# Designing a minibinder for acyl-coenzyme A thioesterase 13

The target is acyl-coenzyme A thioesterase 13 from Mesangiospermae.

Target sequence: MENARESLQLAKEESDRVSQLTFPPHRPHLDSSFYEYYALRGIRVDRVEAGYVSCTFKVPSRLIDRNGNLASGAVANLVDEMGGALVHVEGLPMNVSVDMSISYLSTAKLDDELEIVSTLLGRKGGYSGTLVIVRNKLTGELIAEGRHSLFGKHASKM

Starting binder sequence: SRRRREVYRRAGIAAFRLLDRTEGLVSLGRLNDWLSELADRLLSGASPEELEAFIEEVAEAARRSYGPEVAEEIREVLREFVREAQ

Co-folded model of the target and the binder:
Amino acid sequence: MENARESLQLAKEESDRVSQLTFPPHRPHLDSSFYEYYALRGIRVDRVEAGYVSCTFKVPSRLIDRNGNLASGAVANLVDEMGGALVHVEGLPMNVSVDMSISYLSTAKLDDELEIVSTLLGRKGGYSGTLVIVRNKLTGELIAEGRHSLFGKHASKM
Amino acid sequence: SRRRREVYRRAGIAAFRLLDRTEGLVSLGRLNDWLSELADRLLSGASPEELEAFIEEVAEAARRSYGPEVAEEIREVLREFVREAQ
């Protein structure tokens, strides 16, 4: 117990350095964020139709966590982007995320090829519900399931 | 209106086309923002010259962020979208 705590603690100098890290100013309408630049690079689009989108994503080294698995945050980004974009294909101009729920059911490894399928579950007023399923494309193993709810004000402006 | 929904649908499809062609280098949210704005301008009666000027503005922003090859992909797909939606 005590040795584990000691090995996990940062020295004061290291803690100070980490606390003082800065990033260049971000100009939202002019610059891509680090997150945007890294999020989906390598993705390919397989099919797009009303209420359904499928993509292939090979797990890149930049998204592997310290345990050699696709990071849970990268999975959350896939759910976010793929669920949100489906609503746009439905002919809606703008939507914002209002809720996401993600179940992490298995792991993915470097170079695994993932199938990401986004489907429209339903709409009511300005509210849209989407389901994103992430599978290993070769084995069919379910990696993650995400529910992503979005709200768009376009109906009130039509 | 049926025309309004069709234009936005075409814009959404164009965003996914660019996602595929750029292999995810440009985020889908960014692509949808650009395509939605272009769709809005088209539906508001913007002239062909005004639409082309916006496409060039987007392409220049893309060139600065992602390089000249991405900018050319942007021009090609956005011009096709405008042509098909008119």

All structures here are modeled, and every effect on binding is an estimate that no experiment has tested.

## The first helix and the loop that follows

The binder's Asp20 forms a salt bridge with target Arg44, rests against Val45 and hydrogen bonds to that valine's backbone. What does Asp20 to Ile do?

It brings a large predicted loss, so the starting design remains the baseline. The mutant cannot be placed reliably on the target. Isoleucine can make neither polar interaction, which suggests that the carboxylate is an anchor.

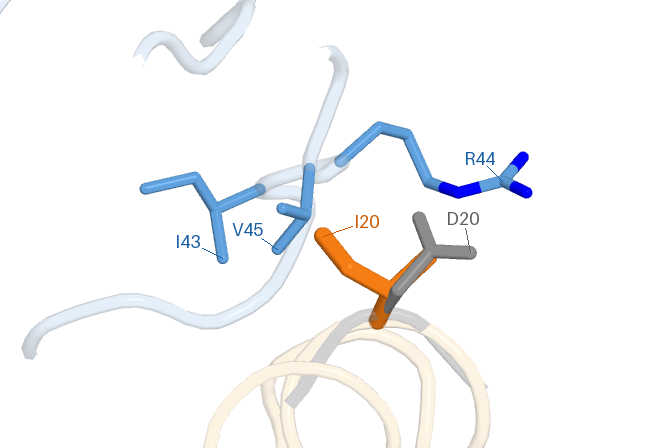
Asp20 to Ile, overlaid on the baseline's pose, with the old side chain gray, the new one orange and target Ile43, Arg44 and Val45 blue. These views use one predicted model apiece and draw its polar contacts as dashes; only those that persist from model to model count as bonds in the text.

Binder Ser27, in the loop, lies against target Glu36, while binder Leu28, in the second helix, meets target Glu81 and Ala85. How do Ser27 to His and Leu28 to Tyr fare together?

The mutant underperforms in silico and is dropped. Its binding position is uncertain. Two bulkier side chains may crowd the site, but neither can be blamed individually.

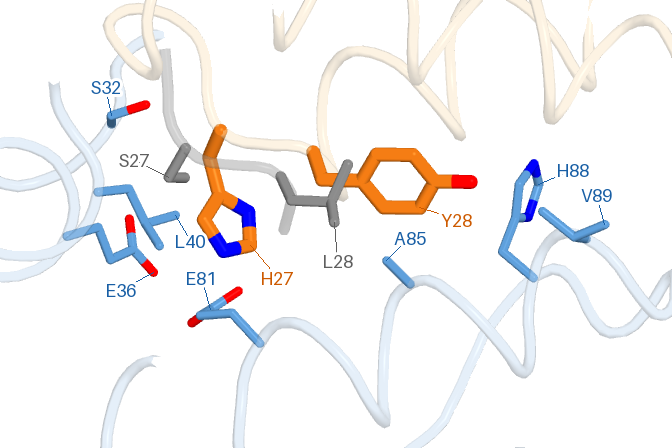
Ser27 to His and Leu28 to Tyr near target Glu36, Glu81 and Ala85.

The binder's loop residue Glu23 makes backbone hydrogen bonds with target Gly42 and Ile43, and lies along Arg44 in a salt bridge. What follows from Glu23 to Gln?

The substitution is predicted to be tolerated, but is not kept. Gln23 retains only the bond to Gly42, so this salt bridge appears dispensable.

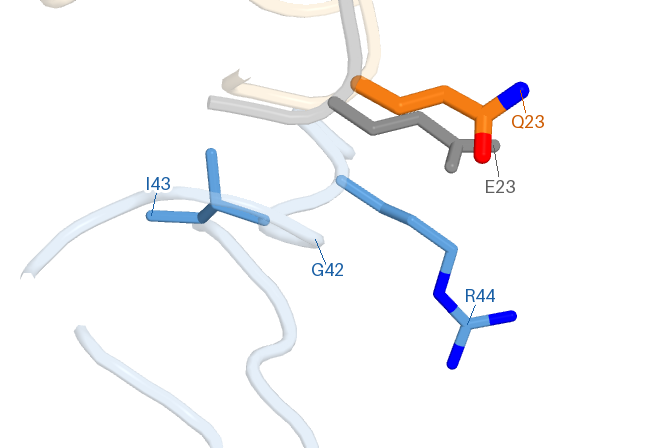
Glu23 to Gln beside target Gly42, Ile43 and Arg44.

Phe16, in the binder's first helix, sits among target Val45, Val48, Val53, Ala85 and Val89. How does Phe16 to Leu compare?

Predicted binding is much stronger, and this mutant becomes the baseline. Leucine still reaches the valines, binder Ile13 now meets target Val89, and binder Arg5 gains a salt bridge with target Glu90, although some polar contacts around the binder's loop disappear. The smaller side chain probably lets the helix settle better into this hydrophobic patch.

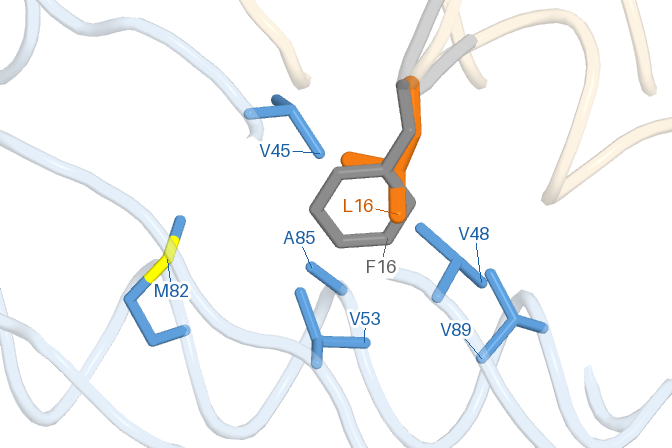
Phe16 to Leu among target Val45, Val48, Val53 and Val89.

Binder Arg4 has no lasting target contact. Its neighbor Arg5 bonds to both the side chain and backbone of target Glu90, touches Gly91 and lies near the similarly charged Arg123. What happens with Arg4 to Gln plus Arg5 to Lys?

The pair is predicted to impair binding and is discarded. Lys5 touches target Met158 and stays near Arg123, but loses Glu90. Repulsion without a compensating attraction may be responsible, though the substitutions are not separated.

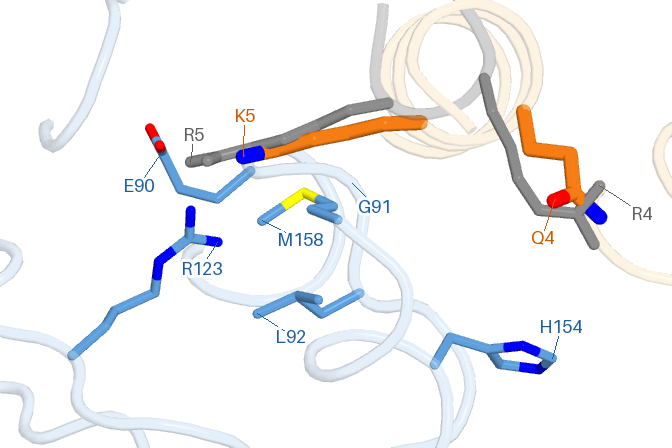
Arg4 to Gln and Arg5 to Lys with target Glu90, Arg123 and Met158.

In the binder's loop, Glu23 still engages target Gly42 and Arg44, and Ser27 adjoins target Glu36. What is the effect of Glu23 to Ile with Ser27 to Asp?

The combination is predicted to be very damaging, and the baseline stands. No dependable binding arrangement emerges. Aspartate might repel Glu36, or branched isoleucine might distort the loop.

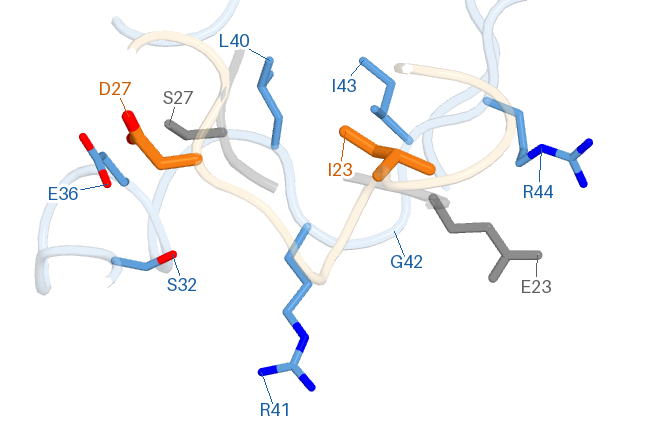
Glu23 to Ile and Ser27 to Asp, overlaid on the baseline's pose, near target Glu36, Gly42 and Arg44.

## Where the loop meets the second helix

Binder Arg30 hydrogen bonds to the backbone of target Pro28, Leu30 and Asp31, and lies against His29, Leu30 and Asp31. How does Arg30 to Leu perform?

It yields a predicted gain and joins the baseline. Leucine keeps the packing without those hydrogen bonds, while new ones link binder Ser27 to target Ser32 and binder Trp34 to the backbone of target His29. A compact nonpolar side chain may seat this target loop more comfortably.

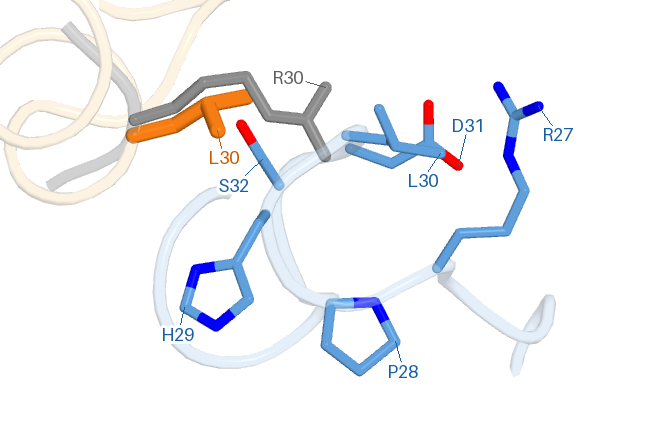
Arg30 to Leu against target Pro28, His29, Leu30 and Asp31.

The binder's Gly24 only grazes the target from Leu40 through Ile43. What comes of Gly24 to Met?

Predicted binding is far weaker, so glycine stays. The mutant has no well-defined position on the target. The loop may lack room for a side chain here, or need a backbone shape that glycine adopts most easily.

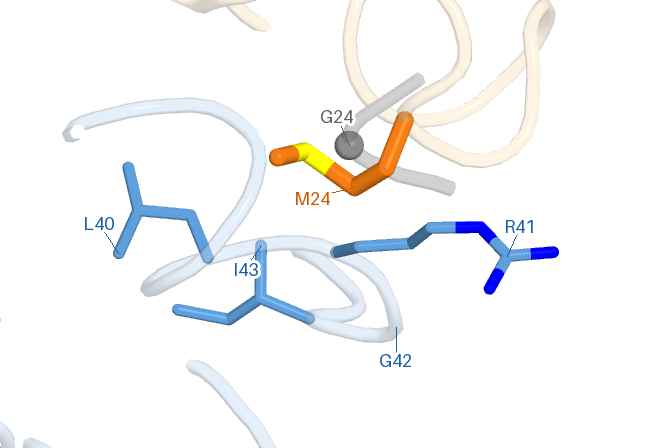
Gly24 to Met beside target Leu40, Arg41, Gly42 and Ile43.

The binder's Leu30 nestles against target His29, Leu30 and Asp31. What does the binder substitution Leu30 to Thr do?

The result is a predicted loss, and leucine is retained. Threonine merely brushes Asp31 and is probably too short to cover this surface.

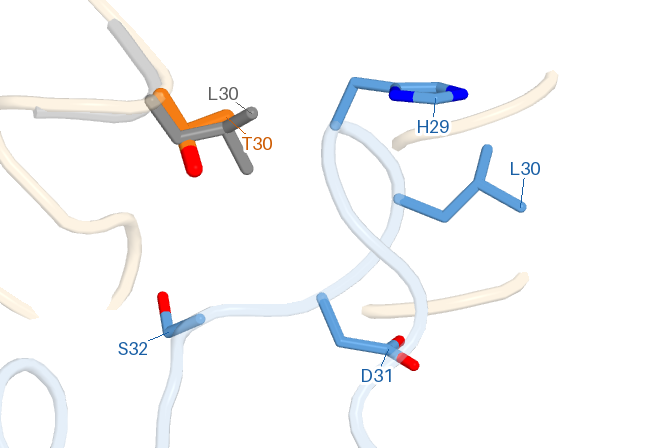
Binder Leu30 to Thr near target His29, Leu30 and Asp31.

## The target's surface around Glu90

Binder Arg2 makes no consistent contact, whereas Arg9 forms a salt bridge with target Glu90. How do Arg2 to Lys and Arg9 to Gln affect the design?

Predicted binding is about the same, and neither is adopted. Gln9 rests on target Glu90 and Gly91, perhaps offsetting the lost charge pair.

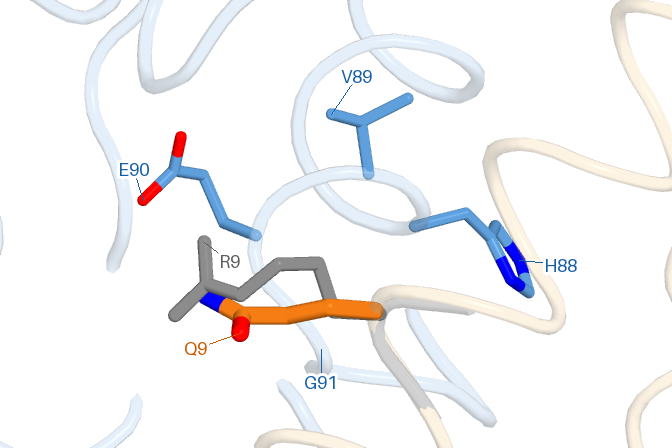
Arg9 to Gln beside target Glu90 and Gly91.

Binder Arg5 still holds target Glu90 and Gly91, close to Arg123. What if Arg5 to Asp reverses its charge?

The reversal is predicted to be tolerated, leaving the baseline unchanged. Aspartate scarcely reaches Gly91, and hydrogen bonds rearrange around the binder's loop. Arg5's bonds to Glu90 thus seem optional here, so their loss alone is a doubtful explanation for the earlier mutant containing Lys5.

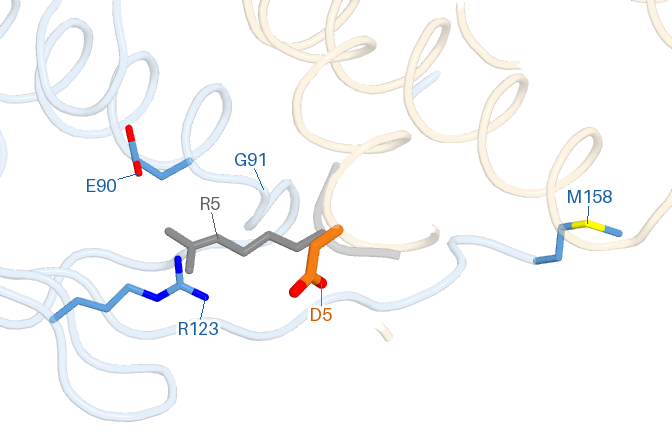
Arg5 to Asp with target Glu90, Gly91 and Arg123.

## The second and third helices and the neighboring loop

Ser36, in the binder's second helix, lightly contacts target His88 and Pro93. Ser65, in its third, hydrogen bonds to target Arg27 and Asp31. What results from Ser36 to Phe with Ser65 to Gln?

This mutant outperforms the baseline in silico, and both substitutions carry forward. Phe36 lies against His88 and Pro93, while Gln65 gives up the hydrogen bonds and only skims the target. The added ring packing is a plausible cause, but neither substitution is tested alone.

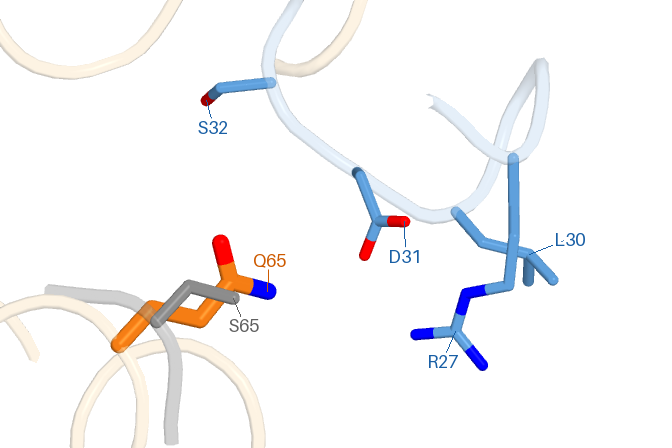
Ser65 to Gln near target Arg27, Leu30, Asp31 and Ser32.

Binder Leu25 leans on target Tyr37 and Arg41, and binder Asp33 touches and hydrogen bonds to target His29. How does Leu25 to Ile with Asp33 to Ser fare?

Predicted binding is weaker, and the pair is set aside. Both new residues make only glancing contact, and binder Thr22 and Glu23 lose backbone hydrogen bonds to target Arg41. Altered branching, shorter reach or both may loosen the fit.

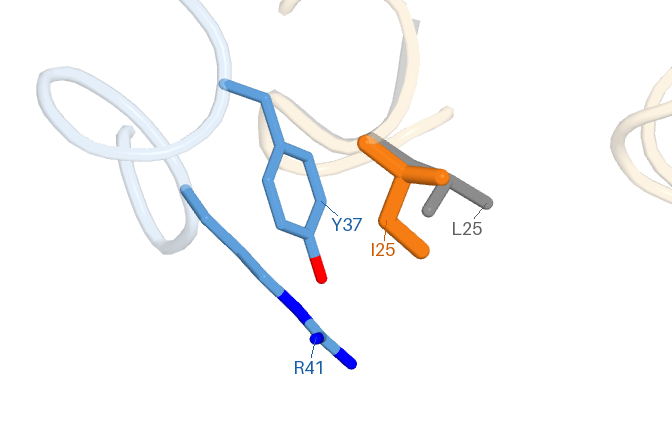
Leu25 to Ile beside target Tyr37 and Arg41.

## The target's helix around Ala85

Gly12, in the binder's first helix, makes little contact with nearby target His88 and Val89. What does Gly12 to Phe bring?

A large predicted loss follows, so glycine remains. The ring reaches target Ala85, His88 and Val89, but binder Ile13 loses target Val89 and binder Leu16 loses target Val53. The added bulk likely wedges the helix away from the patch.

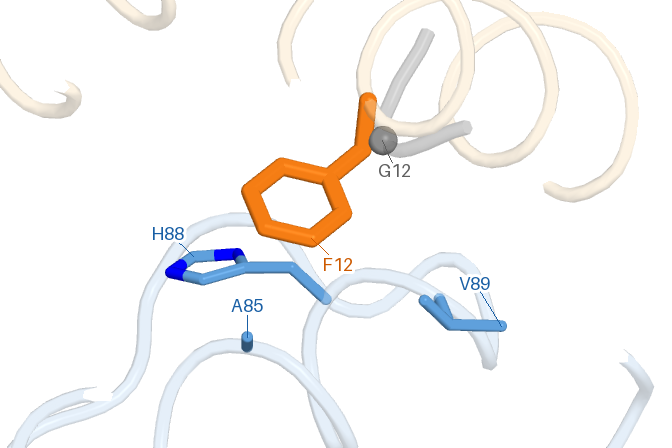
Gly12 to Phe against target Ala85, His88 and Val89.

Binder Leu16 now contacts target Val48, Val53, Ala85 and Val89. How does Leu16 to Trp compare?

It is predicted to impair binding severely and is rejected. Tryptophan extends to target Cys55 and Met82 and hydrogen bonds to the Ala85 backbone, but loses Val89. Together with the phenylalanine result, this suggests that an aromatic ring is too bulky here, whatever new contacts it makes.

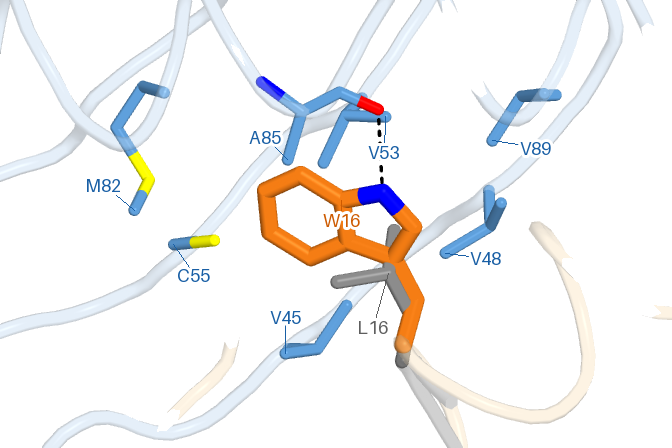
Leu16 to Trp among target Val48, Val53, Cys55, Met82 and Ala85.

Binder Leu28 rests on target Ala85, and binder Tyr66 hydrogen bonds to target Ser32. What happens with Leu28 to Gln and Tyr66 to Trp?

The mutant roughly matches the baseline in silico and is not adopted. Gln28 keeps Ala85 and adds hydrogen bonds to target Glu81 and Glu36, while Trp66 touches Ser32 without bonding to it. Binder Leu19 also loses target Val45, so gains and losses may cancel.

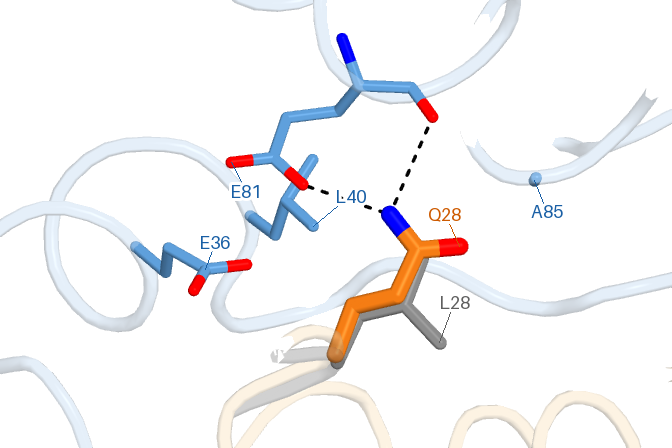
Leu28 to Gln near target Glu36, Glu81 and Ala85.

## The interface as a whole

The best design combines Phe16 to Leu, Arg30 to Leu, Ser36 to Phe and Ser65 to Gln. Its interface is modeled with confidence, and its predicted binding is much stronger than the starting design's.

Final binder sequence: SRRRREVYRRAGIAALRLLDRTEGLVSLGLLNDWLFELADRLLSGASPEELEAFIEEVAEAARRQYGPEVAEEIREVLREFVREAQ

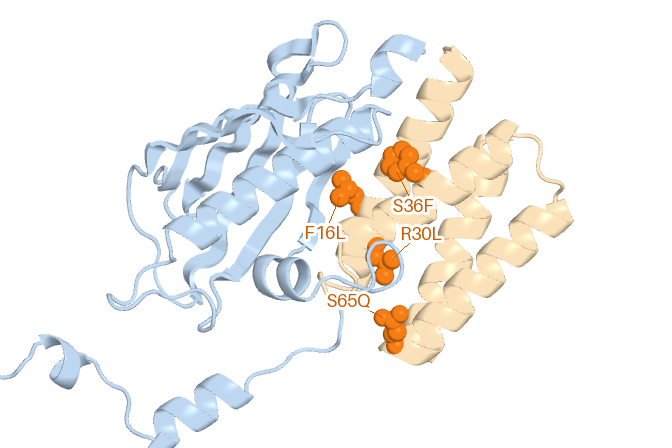
The final complex, with the target pale blue, the binder pale orange and the side chains that differ from the start as orange spheres.

The predictions favor a binder with medium-sized hydrophobic side chains at its main packing sites: leucine at position 16 for the target's valine patch, and leucine at 30 for the target's loop from His29 to Ser32. They also favor aspartate at 20 as a polar anchor to target Arg44 and Val45. With less certainty, since the evidence comes from paired substitutions, they support binder Phe36 against target His88 and Pro93, keeping binder Leu25 and Asp33, and a small, neutral serine at 27.

The salt bridges from binder positions 5, 9 and 23 appear individually negotiable. The changes to avoid, by these predictions, are aromatic rings at 16, a short polar residue such as threonine at 30, a nonpolar replacement at 20, and bulky side chains in place of the binder's Gly12 or Gly24.